# A minibinder against Yersinia pestis ApaG

The target is protein ApaG from Yersinia pestis bv. Antiqua: MIEQPRICVQVHSIYVETQSIPEEERFVFAYTVTVRNLGRSNVQLLGRYWLITNSNGRQTEVQGEGVIGEQPLILPGNEFQYTSGAVLETPLGTMEGHYEMIDHLGQAFRTVIPVFRLAIPALIH

The starting design is a 64-residue minibinder: SNFVFDEALVERLLKEGKYSPAFVYLLYALKNEEDEKIKKKIIKMIDDLLESDIFGVGPGKRKQ

In silico complex, binder last:
């Protein structure tokens, strides 16, 4: 029986008005990601891929090693949480992507980052 | 106000590569700081983080 990694990704975001300049089409958000290891063996986060979509359809891709300069090892039942910033050209947009990860046997796999919305407070019900 | 901006803490966190805690503290500090000169310094520190390849996501540099 092969135990497959089980990773849960949750994201929460807030608008950062102080860093935003709407007249310059700059809308800043802080987002906090929680990556939980629900499996039975260690996993390590090696890299990230983000697709950022502005409401005008323009997209930005980000790919890099680690997150915030780290490649955390996440033990079973534990989580890794981090906060970072995103800059949109529009007051509404989305982020989505995946993490590149490695299991306890050294085998690579991807963990999906479900799409989430970034919106200024005026656009949230 | 009882808030005092701890610039040395931020510098230490950044030198140790603890960008997430530094970013969160800077956002908290900006909300609580009343001195305009200190607020401008905090804003610049946040912008520098957002423009770094390690931390930020998006276009990077602020438009002029």
């Amino acid at each position: 029986m092969i135990e497959q990694p089980r990773i849960c990704v949750q994201v929460h975001s807030i608008y950062v008005e102080t860093q935003s300049i709407p007249e310059e089409e700059r809308f800043v958000f802080a987002y906090t990601v929680t990556v939980r290891n629900l499996g039975r063996s260690n996993v390590q986060l090696l890299g990230r891929y983000w697709l950022i979509t502005n409401s005008n359809g323009r997209q930005t891709e980000v790919q890099g090693e680690g997150v915030i300069g780290e490649q955390p090892l996440i033990l079973p039942g534990n989580e890794f949480q981090y906060t970072s910033g995103a800059v949109l050209e529009t007051p509404l947009g989305t982020m989505e992507g995946h993490y590149e990860m490695i299991d306890h046997l050294g085998q690579a796999f991807r963990t999906v980052i479900p799409v989430f919305r970034l919106a200024i407070p005026a656009l949230i019900h | 106000s009882n808030f005092v901006f701890d610039e040395a803490l931020v510098e230490r966190l950044l030198k140790e590569g603890k960008y997430s805690p530094a970013f969160v503290y800077l956002l908290y500090a900006l909300k609580n700081e009343e001195d305009e000169k200190i607020k401008k310094k905090i804003i610049k520190m946040i912008d520098d983080l957002l423009e770094s390849d390690i931390f930020g996501v998006g276009p990077g540099k602020r438009k002029q």

The site centres on the target's strand from Tyr82 to Ala86, flanked by Thr18, Gln19 and Arg26 in one patch and Arg48 and Ile68 in another. The binder meets it with helices 2 and 3 and a C-terminal loop. All structures and binding outcomes here are computed predictions, not measurements.

Each variant is made from the incumbent, the best design so far, and compared with it. Edits carry forward only when a variant becomes the incumbent.

## The binder's helices and C-terminal loop

Q: Is the interaction with the target likely to be reinforced by Ile54Val, Phe55Pro and Lys61Phe?

A: No, it is likely to be severely undermined. In the incumbent, Ile54 and Phe55 rest against the target's Ile68, and the backbone of Phe55 hydrogen-bonds to target Ser84. The variant has no reliable pose. Proline removes both an aromatic ring and a backbone NH, a plausible cause, though the edits cannot be separated.

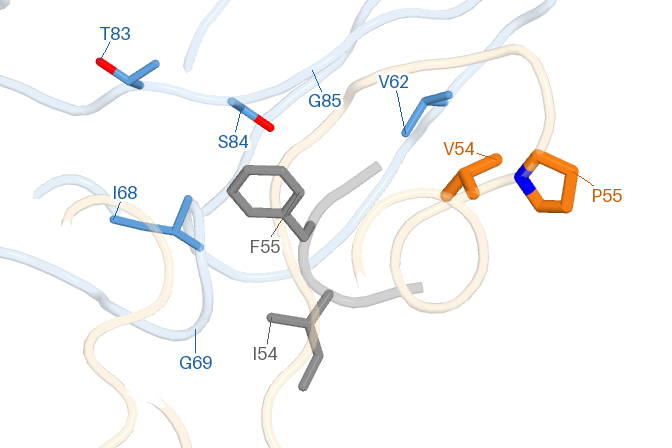
Phe55Pro and Ile54Val are laid onto the incumbent's pose near target Ile68 and Ser84, with old side chains gray, new ones orange and target residues blue. Each close-up shows one of several predicted models, with close polar atoms joined by dashes; the discussion ignores those that don't recur across predictions.

Q: State whether the combination of Ile46Val, Leu50Ile and Ile54Met is predicted to be favourable or unfavourable for binding.

A: Strongly unfavourable, by prediction. The original side chains lie against the target's Gln19, Val28 and Gly85, and Ile68, respectively. All three replacements are hydrophobic, yet the variant cannot be placed with confidence, suggesting that shape matters as well as hydrophobicity.

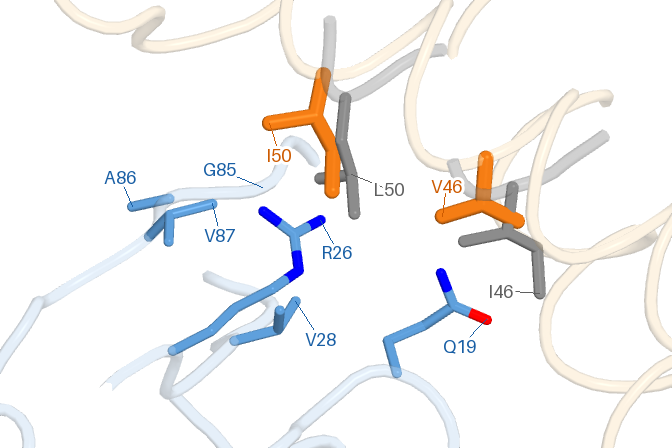
Leu50Ile and Ile46Val are shown with target Gln19, Val28 and Gly85.

Q: Do Leu30Lys, Ile43Met and Ile46Glu push the predicted affinity up or down?

A: Down, in the model. Binder Lys30 adds hydrogen bonds to the target's Thr18 and Gln19, and positions 43 and 46 keep their contacts with Gln19. However, binder Phe23 loses touch with target Ala30. The new bonds may not repay that loss and the cost of drawing charged groups out of water.

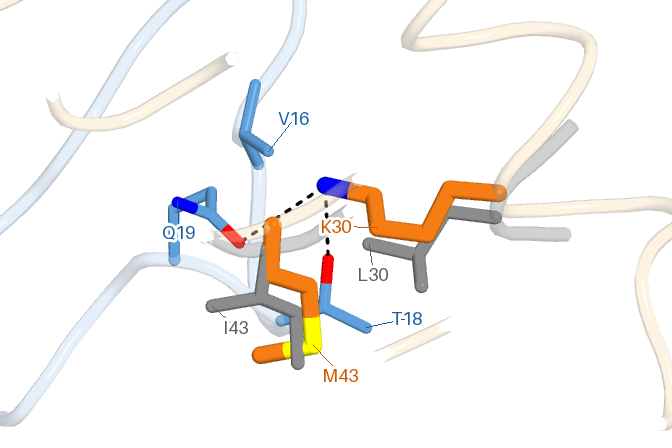
Leu30Lys and Ile43Met appear beside target Val16, Thr18 and Gln19.

Q: Is modelled binding impaired by Ser20Asp, Asp47Glu and Phe55Tyr?

A: Yes, it is predicted to be greatly impaired. Binder Ser20 normally hydrogen-bonds to the backbone of target Thr83, while binder Asp47 bonds to target Gln19 and forms a salt bridge with Arg26. Larger side chains could upset this geometry, but no dependable pose emerges to show it.

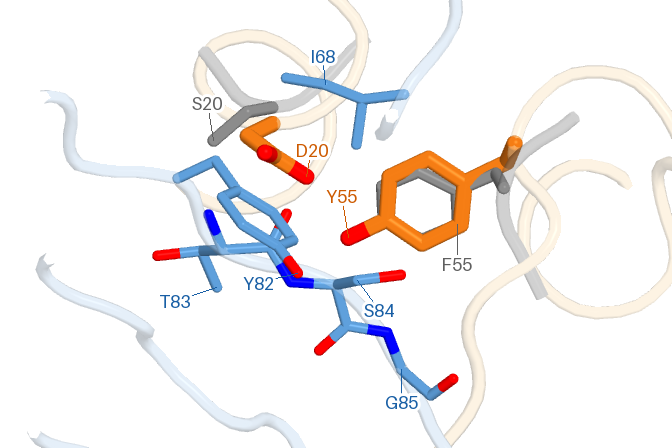
Phe55Tyr and Ser20Asp are laid onto the incumbent's pose near target Ile68 and Tyr82 to Gly85.

Q: Would dropping the variant with Leu30Phe and Arg62Tyr mean missing a better predicted binder?

A: No, predicted binding declines sharply. Binder Leu30 touches target Thr18, and binder Arg62 lies against target Ile21 and Arg26. Removing a positive charge beside Arg26 looks helpful, but the variant finds no trustworthy position. One or both aromatic rings may fit poorly.

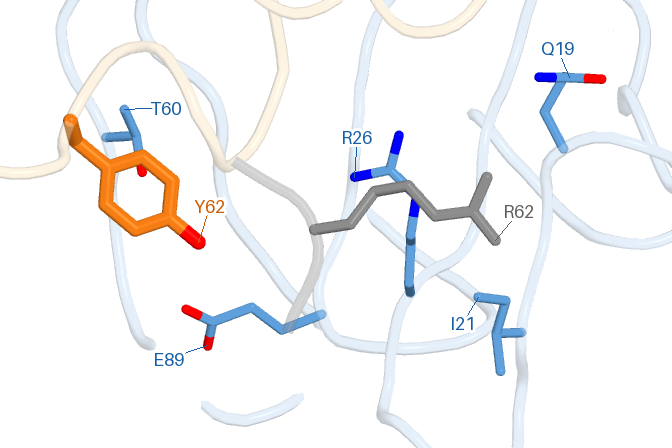
Arg62Tyr is laid onto the incumbent's pose near target Gln19, Ile21 and Arg26.

## The edges of the site

Q: Would Val10Ala, Lys44Arg and Asp53Glu likely compromise the binder's hold on the target?

A: Unlikely; the hold is predicted to tighten, and this variant becomes the incumbent. Binder positions 10 and 44, in helices 1 and 3, make no lasting target contact. Glu53 keeps the loop's backbone hydrogen bond to target Arg48, and binder Lys63 gains one to target Glu24. These small differences do not reveal which edit helps.

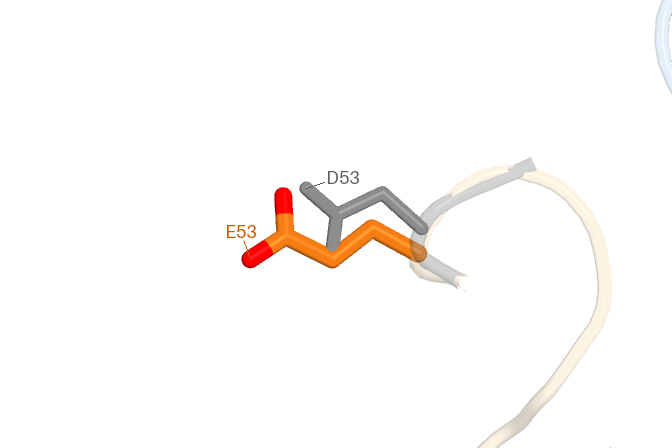
Asp53Glu is shown with no target residue close enough to be drawn.

Q: Is the interaction likely to be reinforced by Gly17Ser and Leu30Asp?

A: No, it is predicted to weaken. Binder Ser17, in a loop, makes no steady contact, while Asp30 gains a hydrogen bond to target Thr18. Losses elsewhere include the bond from binder Asp47 to target Gln19. As with lysine, a charge at position 30 brings hydrogen bonding without an overall gain.

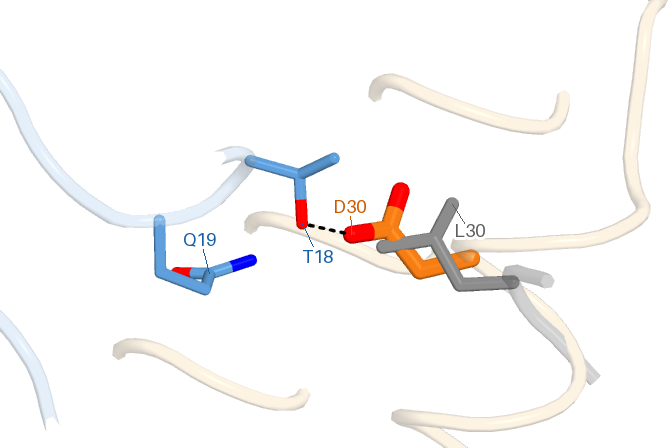
Leu30Asp is shown beside target Thr18 and Gln19.

Q: Are Gly17Met, Ile43Leu and Pro59Tyr together expected to be favourable or unfavourable for binding?

A: Very unfavourable, as computed. Binder position 43 trades its backbone hydrogen bond to target Gln19 for contact with Thr18. Tyr59 still meets target Val87, but binder Gly60 loses its backbone bond to target Arg26. Proline may have been keeping this part of the loop in shape.

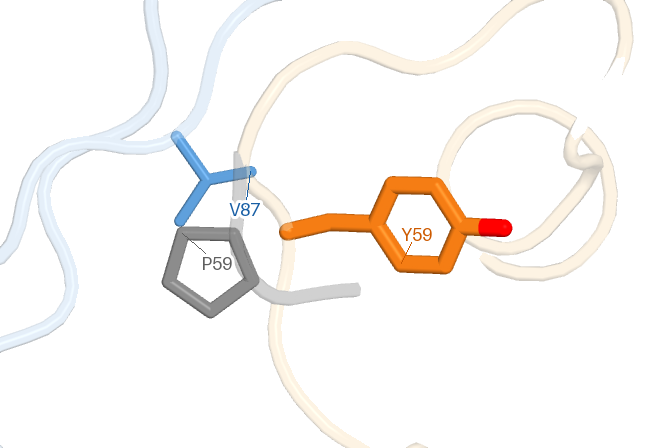
Pro59Tyr appears with target Val87.

## The central strand and its neighbours

Q: In your opinion, do Ser20Val and Phe23Trp move the computed affinity up or down?

A: Far down, the model predicts. From helix 2, Ser20 bonds to the backbone of target Thr83, and Phe23 covers the target's Ala30 and Thr83 to Gly85. The variant has no convincing pose. Valine lacks a hydroxyl and tryptophan needs more room, so either could be responsible.

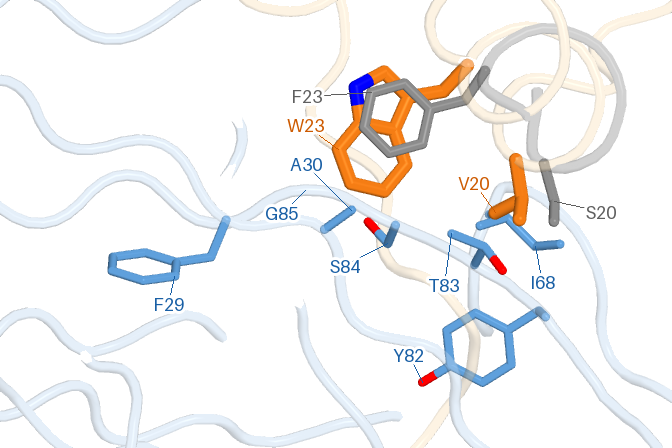
Phe23Trp and Ser20Val are laid onto the incumbent's pose near target Ala30 and Tyr82 to Gly85.

Q: Is predicted binding impaired by Ile43Val and Gly56Pro?

A: Yes, heavily impaired in the model. Binder Val43 only grazes target Gln19. Pro56 reaches target Val62, but its neighbours Phe55 and Val57 lose their backbone hydrogen bonds to target Ser84 and Gly85. Glycine probably permits a loop conformation that proline cannot adopt.

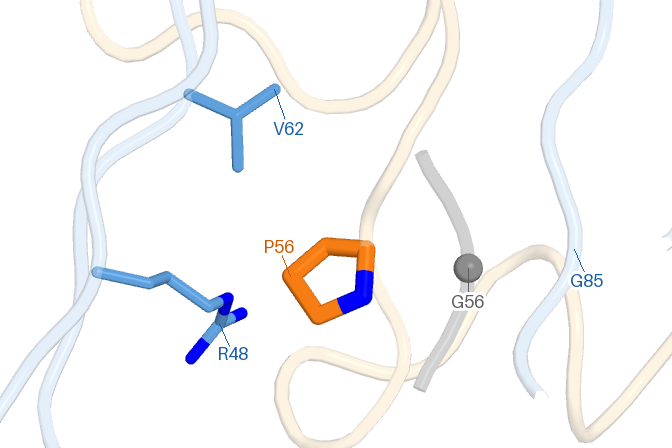
Gly56Pro is shown with target Arg48, Val62 and Gly85.

Q: If the variant with Leu30Ala, Ile43Lys and Ile54Pro were left off the panel, would a better predicted binder be missed?

A: Yes, it is predicted to bind better and becomes the incumbent. Binder Ala30 still touches target Thr18, while Lys43 lies along target Thr18 and Gln19 and keeps its backbone bond. Pro54 adds a backbone-to-backbone hydrogen bond with target Ile68.

The pose shifts, bringing binder Leu27 onto target Val16, parting binder Leu50 from target Val28 and breaking the bond between binder Val57 and target Gly85. Lysine may suit this polar edge because its long stem can pack while its charge stays in water, but no edit can take sole credit.

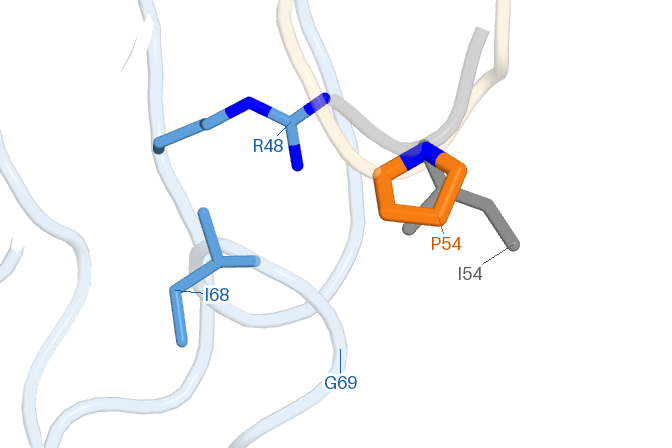
Ile54Pro appears beside target Arg48, Ile68 and Gly69.

Q: Would Gly17Ser, Phe23Ile and Gln64Tyr likely compromise the hold on the target?

A: Yes, the hold is expected to loosen greatly. Binder positions 17 and 64 have little or no target contact before or after. Ile23 reaches only target Thr83, whereas phenylalanine also covers Ala30, Ser84 and Gly85. A flat ring seems better suited to the surface made by these small residues.

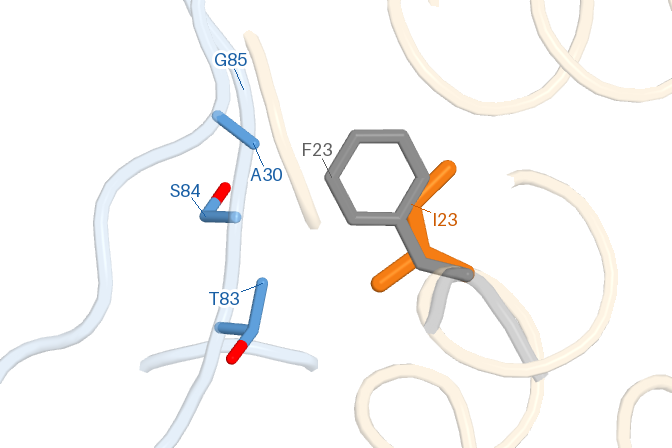
Phe23Ile is shown against target Ala30, Thr83, Ser84 and Gly85.

Q: Are Ser20Glu, Leu50Trp and Pro54Met likely to reinforce the interaction?

A: No, a large loss is predicted. The edits put at risk Ser20's bond to target Thr83, Leu50's fit against target Gly85 and Pro54's bond with target Ile68. All three add bulk, so crowding is plausible, although the pose is too uncertain to confirm it.

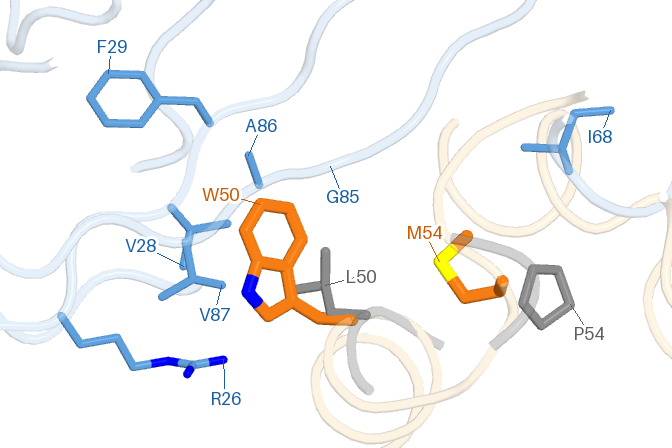
Leu50Trp and Pro54Met are laid onto the incumbent's pose near target Val28, Ile68 and Gly85.

## The loop beside the target's Arg48 and Ile68

Q: State whether Phe23Met, Ile46Thr and Pro54Tyr are jointly favourable or unfavourable for modelled binding.

A: Highly unfavourable, by prediction. The binder gives up its ring over the target's central strand, shortens the side chain against target Gln19 and puts a large one where proline meets target Ile68. No reliable pose results, so the cause stays unresolved.

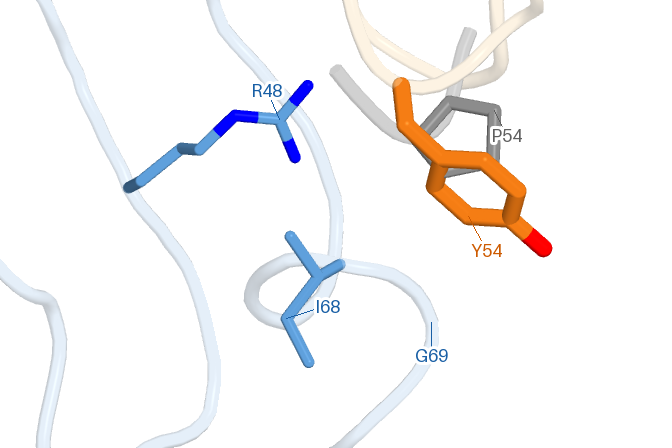
Pro54Tyr is shown with target Arg48, Ile68 and Gly69.

Q: Which way do Glu33Met, Glu53Gly and Pro54Ile push the expected affinity?

A: Down, as modelled. Binder position 33 has no stable target contact. Gly53 keeps the backbone bond to target Arg48 but loses the salt bridge that Glu53 makes in the incumbent. The pose shifts, and Ile54 bonds to Arg48 in place of engaging target Ile68. The missing charge pair may contribute to the decline.

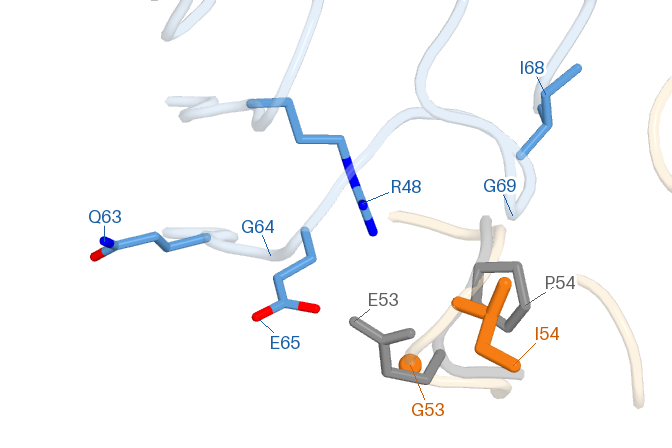
Pro54Ile and Glu53Gly appear near target Arg48, Gln63 and Ile68.

Q: Is computed binding impaired by Phe23Ile, Pro54Ala and Phe55Leu?

A: Yes, severe impairment is predicted. Binder Ile23 again touches only target Thr83. Ala54 keeps the backbone bond with target Ile68 but no longer packs against it, while Leu55 preserves contact with target Ile68 and Ser84. Reduced packing at positions 23 and 54 is the likeliest explanation.

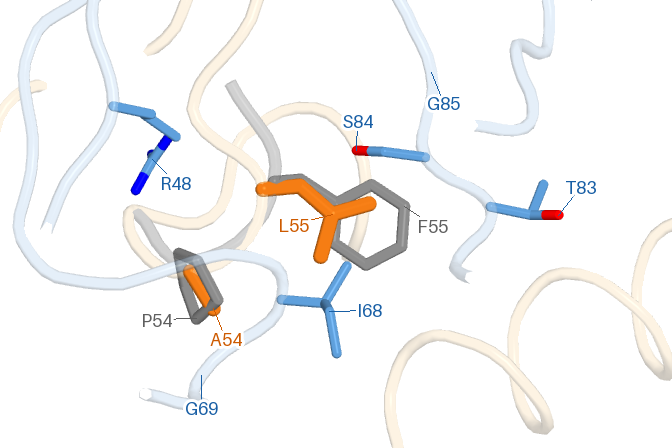
Phe55Leu and Pro54Ala are shown with target Arg48, Ile68 and Ser84.

Q: Would setting aside the variant with Pro54Ile and Phe55Met mean missing a better predicted binder?

A: Yes, predicted binding improves, and this variant becomes the incumbent. Binder Ile54 now both rests on target Ile68 and makes a backbone hydrogen bond to Arg48. Met55 stays against Ile68 but leaves target Ser84, and binder Leu50 regains target Val28.

Pro54Ile also appears in the lower-ranked variant with Glu33Met and Glu53Gly, so the accompanying residues seem to matter. Flexible methionine may help the loop settle around the hydrophobic target Ile68.

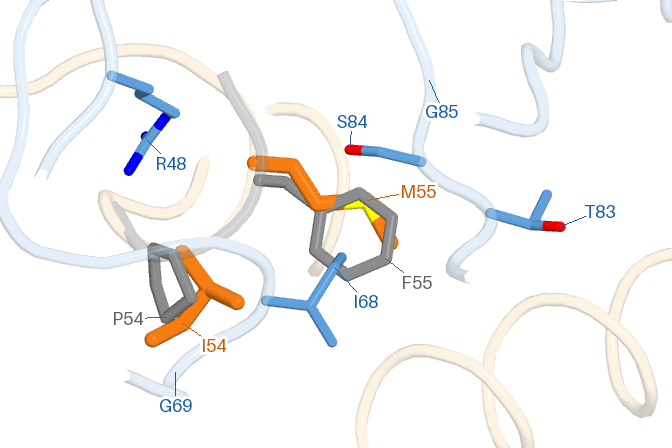
Phe55Met and Pro54Ile are shown with target Arg48, Ile68 and Ser84.

## Helix 3 and the polar patch

Q: Would Lys43Ile, Asp47Leu and Lys61Ala likely compromise the binder's hold?

A: Yes, a weaker hold is predicted. Binder Ile43 keeps the backbone bond to target Gln19 but lacks lysine's packing there and at Thr18. Leu47 merely brushes target Gln19 and Arg26, unable to form aspartate's hydrogen bond or salt bridge. Binder position 61 has little contact to lose, so the helix 3 edits probably matter more.

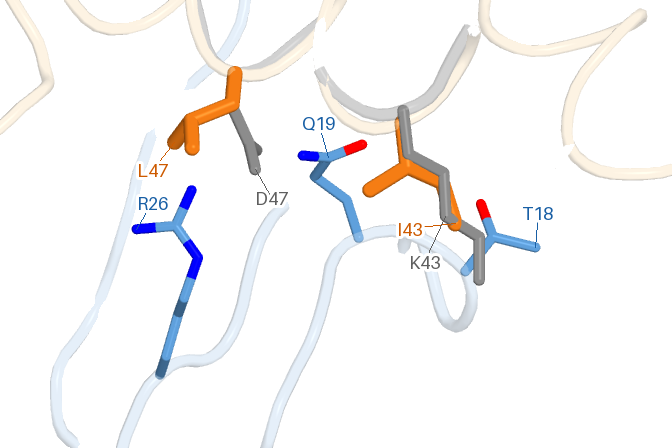
Lys43Ile and Asp47Leu appear beside target Thr18, Gln19 and Arg26.

## The whole interface

The best design overall is the variant made by Pro54Ile and Phe55Met: SNFVFDEALAERLLKEGKYSPAFVYLLYAAKNEEDEKIKKKIKRMIDDLLESEIMGVGPGKRKQ

It ranks far above the start in predicted binding, and its interface is modelled with confidence. It carries Val10Ala, Leu30Ala, Ile43Lys, Lys44Arg, Asp53Glu and Phe55Met, with position 54 back at isoleucine.

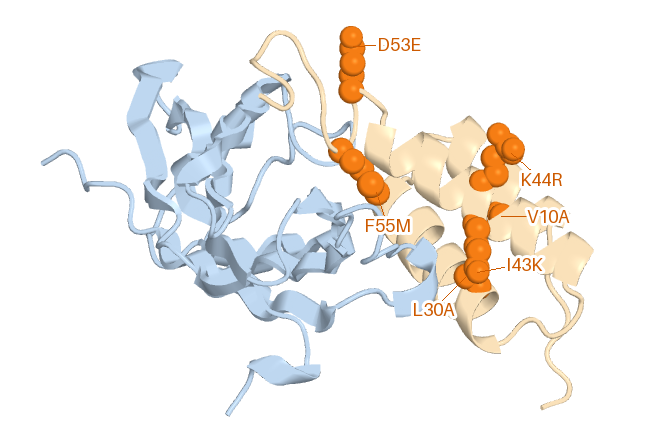
The whole final complex shows the target in pale blue and the binder in pale orange, with side chains that differ from the start as orange spheres.

Because every variant combines edits, the preferences at single positions are inferences. On binder helix 2, the predictions favor a small hydrogen-bonding serine at 20 and a flat phenylalanine at 23 against the target's central strand. Binder Tyr19, Val24 and Leu27 add packing, and a small, uncharged alanine suits position 30.

On helix 3, they favor lysine at 43 and isoleucine at 46 against target Gln19, aspartate at 47 to link target Gln19 and Arg26, and leucine at 50 over target Val28 and Gly85. In the loop, they favor glutamate at 53 near target Arg48, and the hydrophobic pair Ile54 and Met55 against target Ile68, followed by a flexible Gly56.

The predictions disfavor variants that replace binder Ser20, Phe23, Asp47 or Leu50, put a charge or an aromatic ring at 30, or introduce proline at 55 or 56.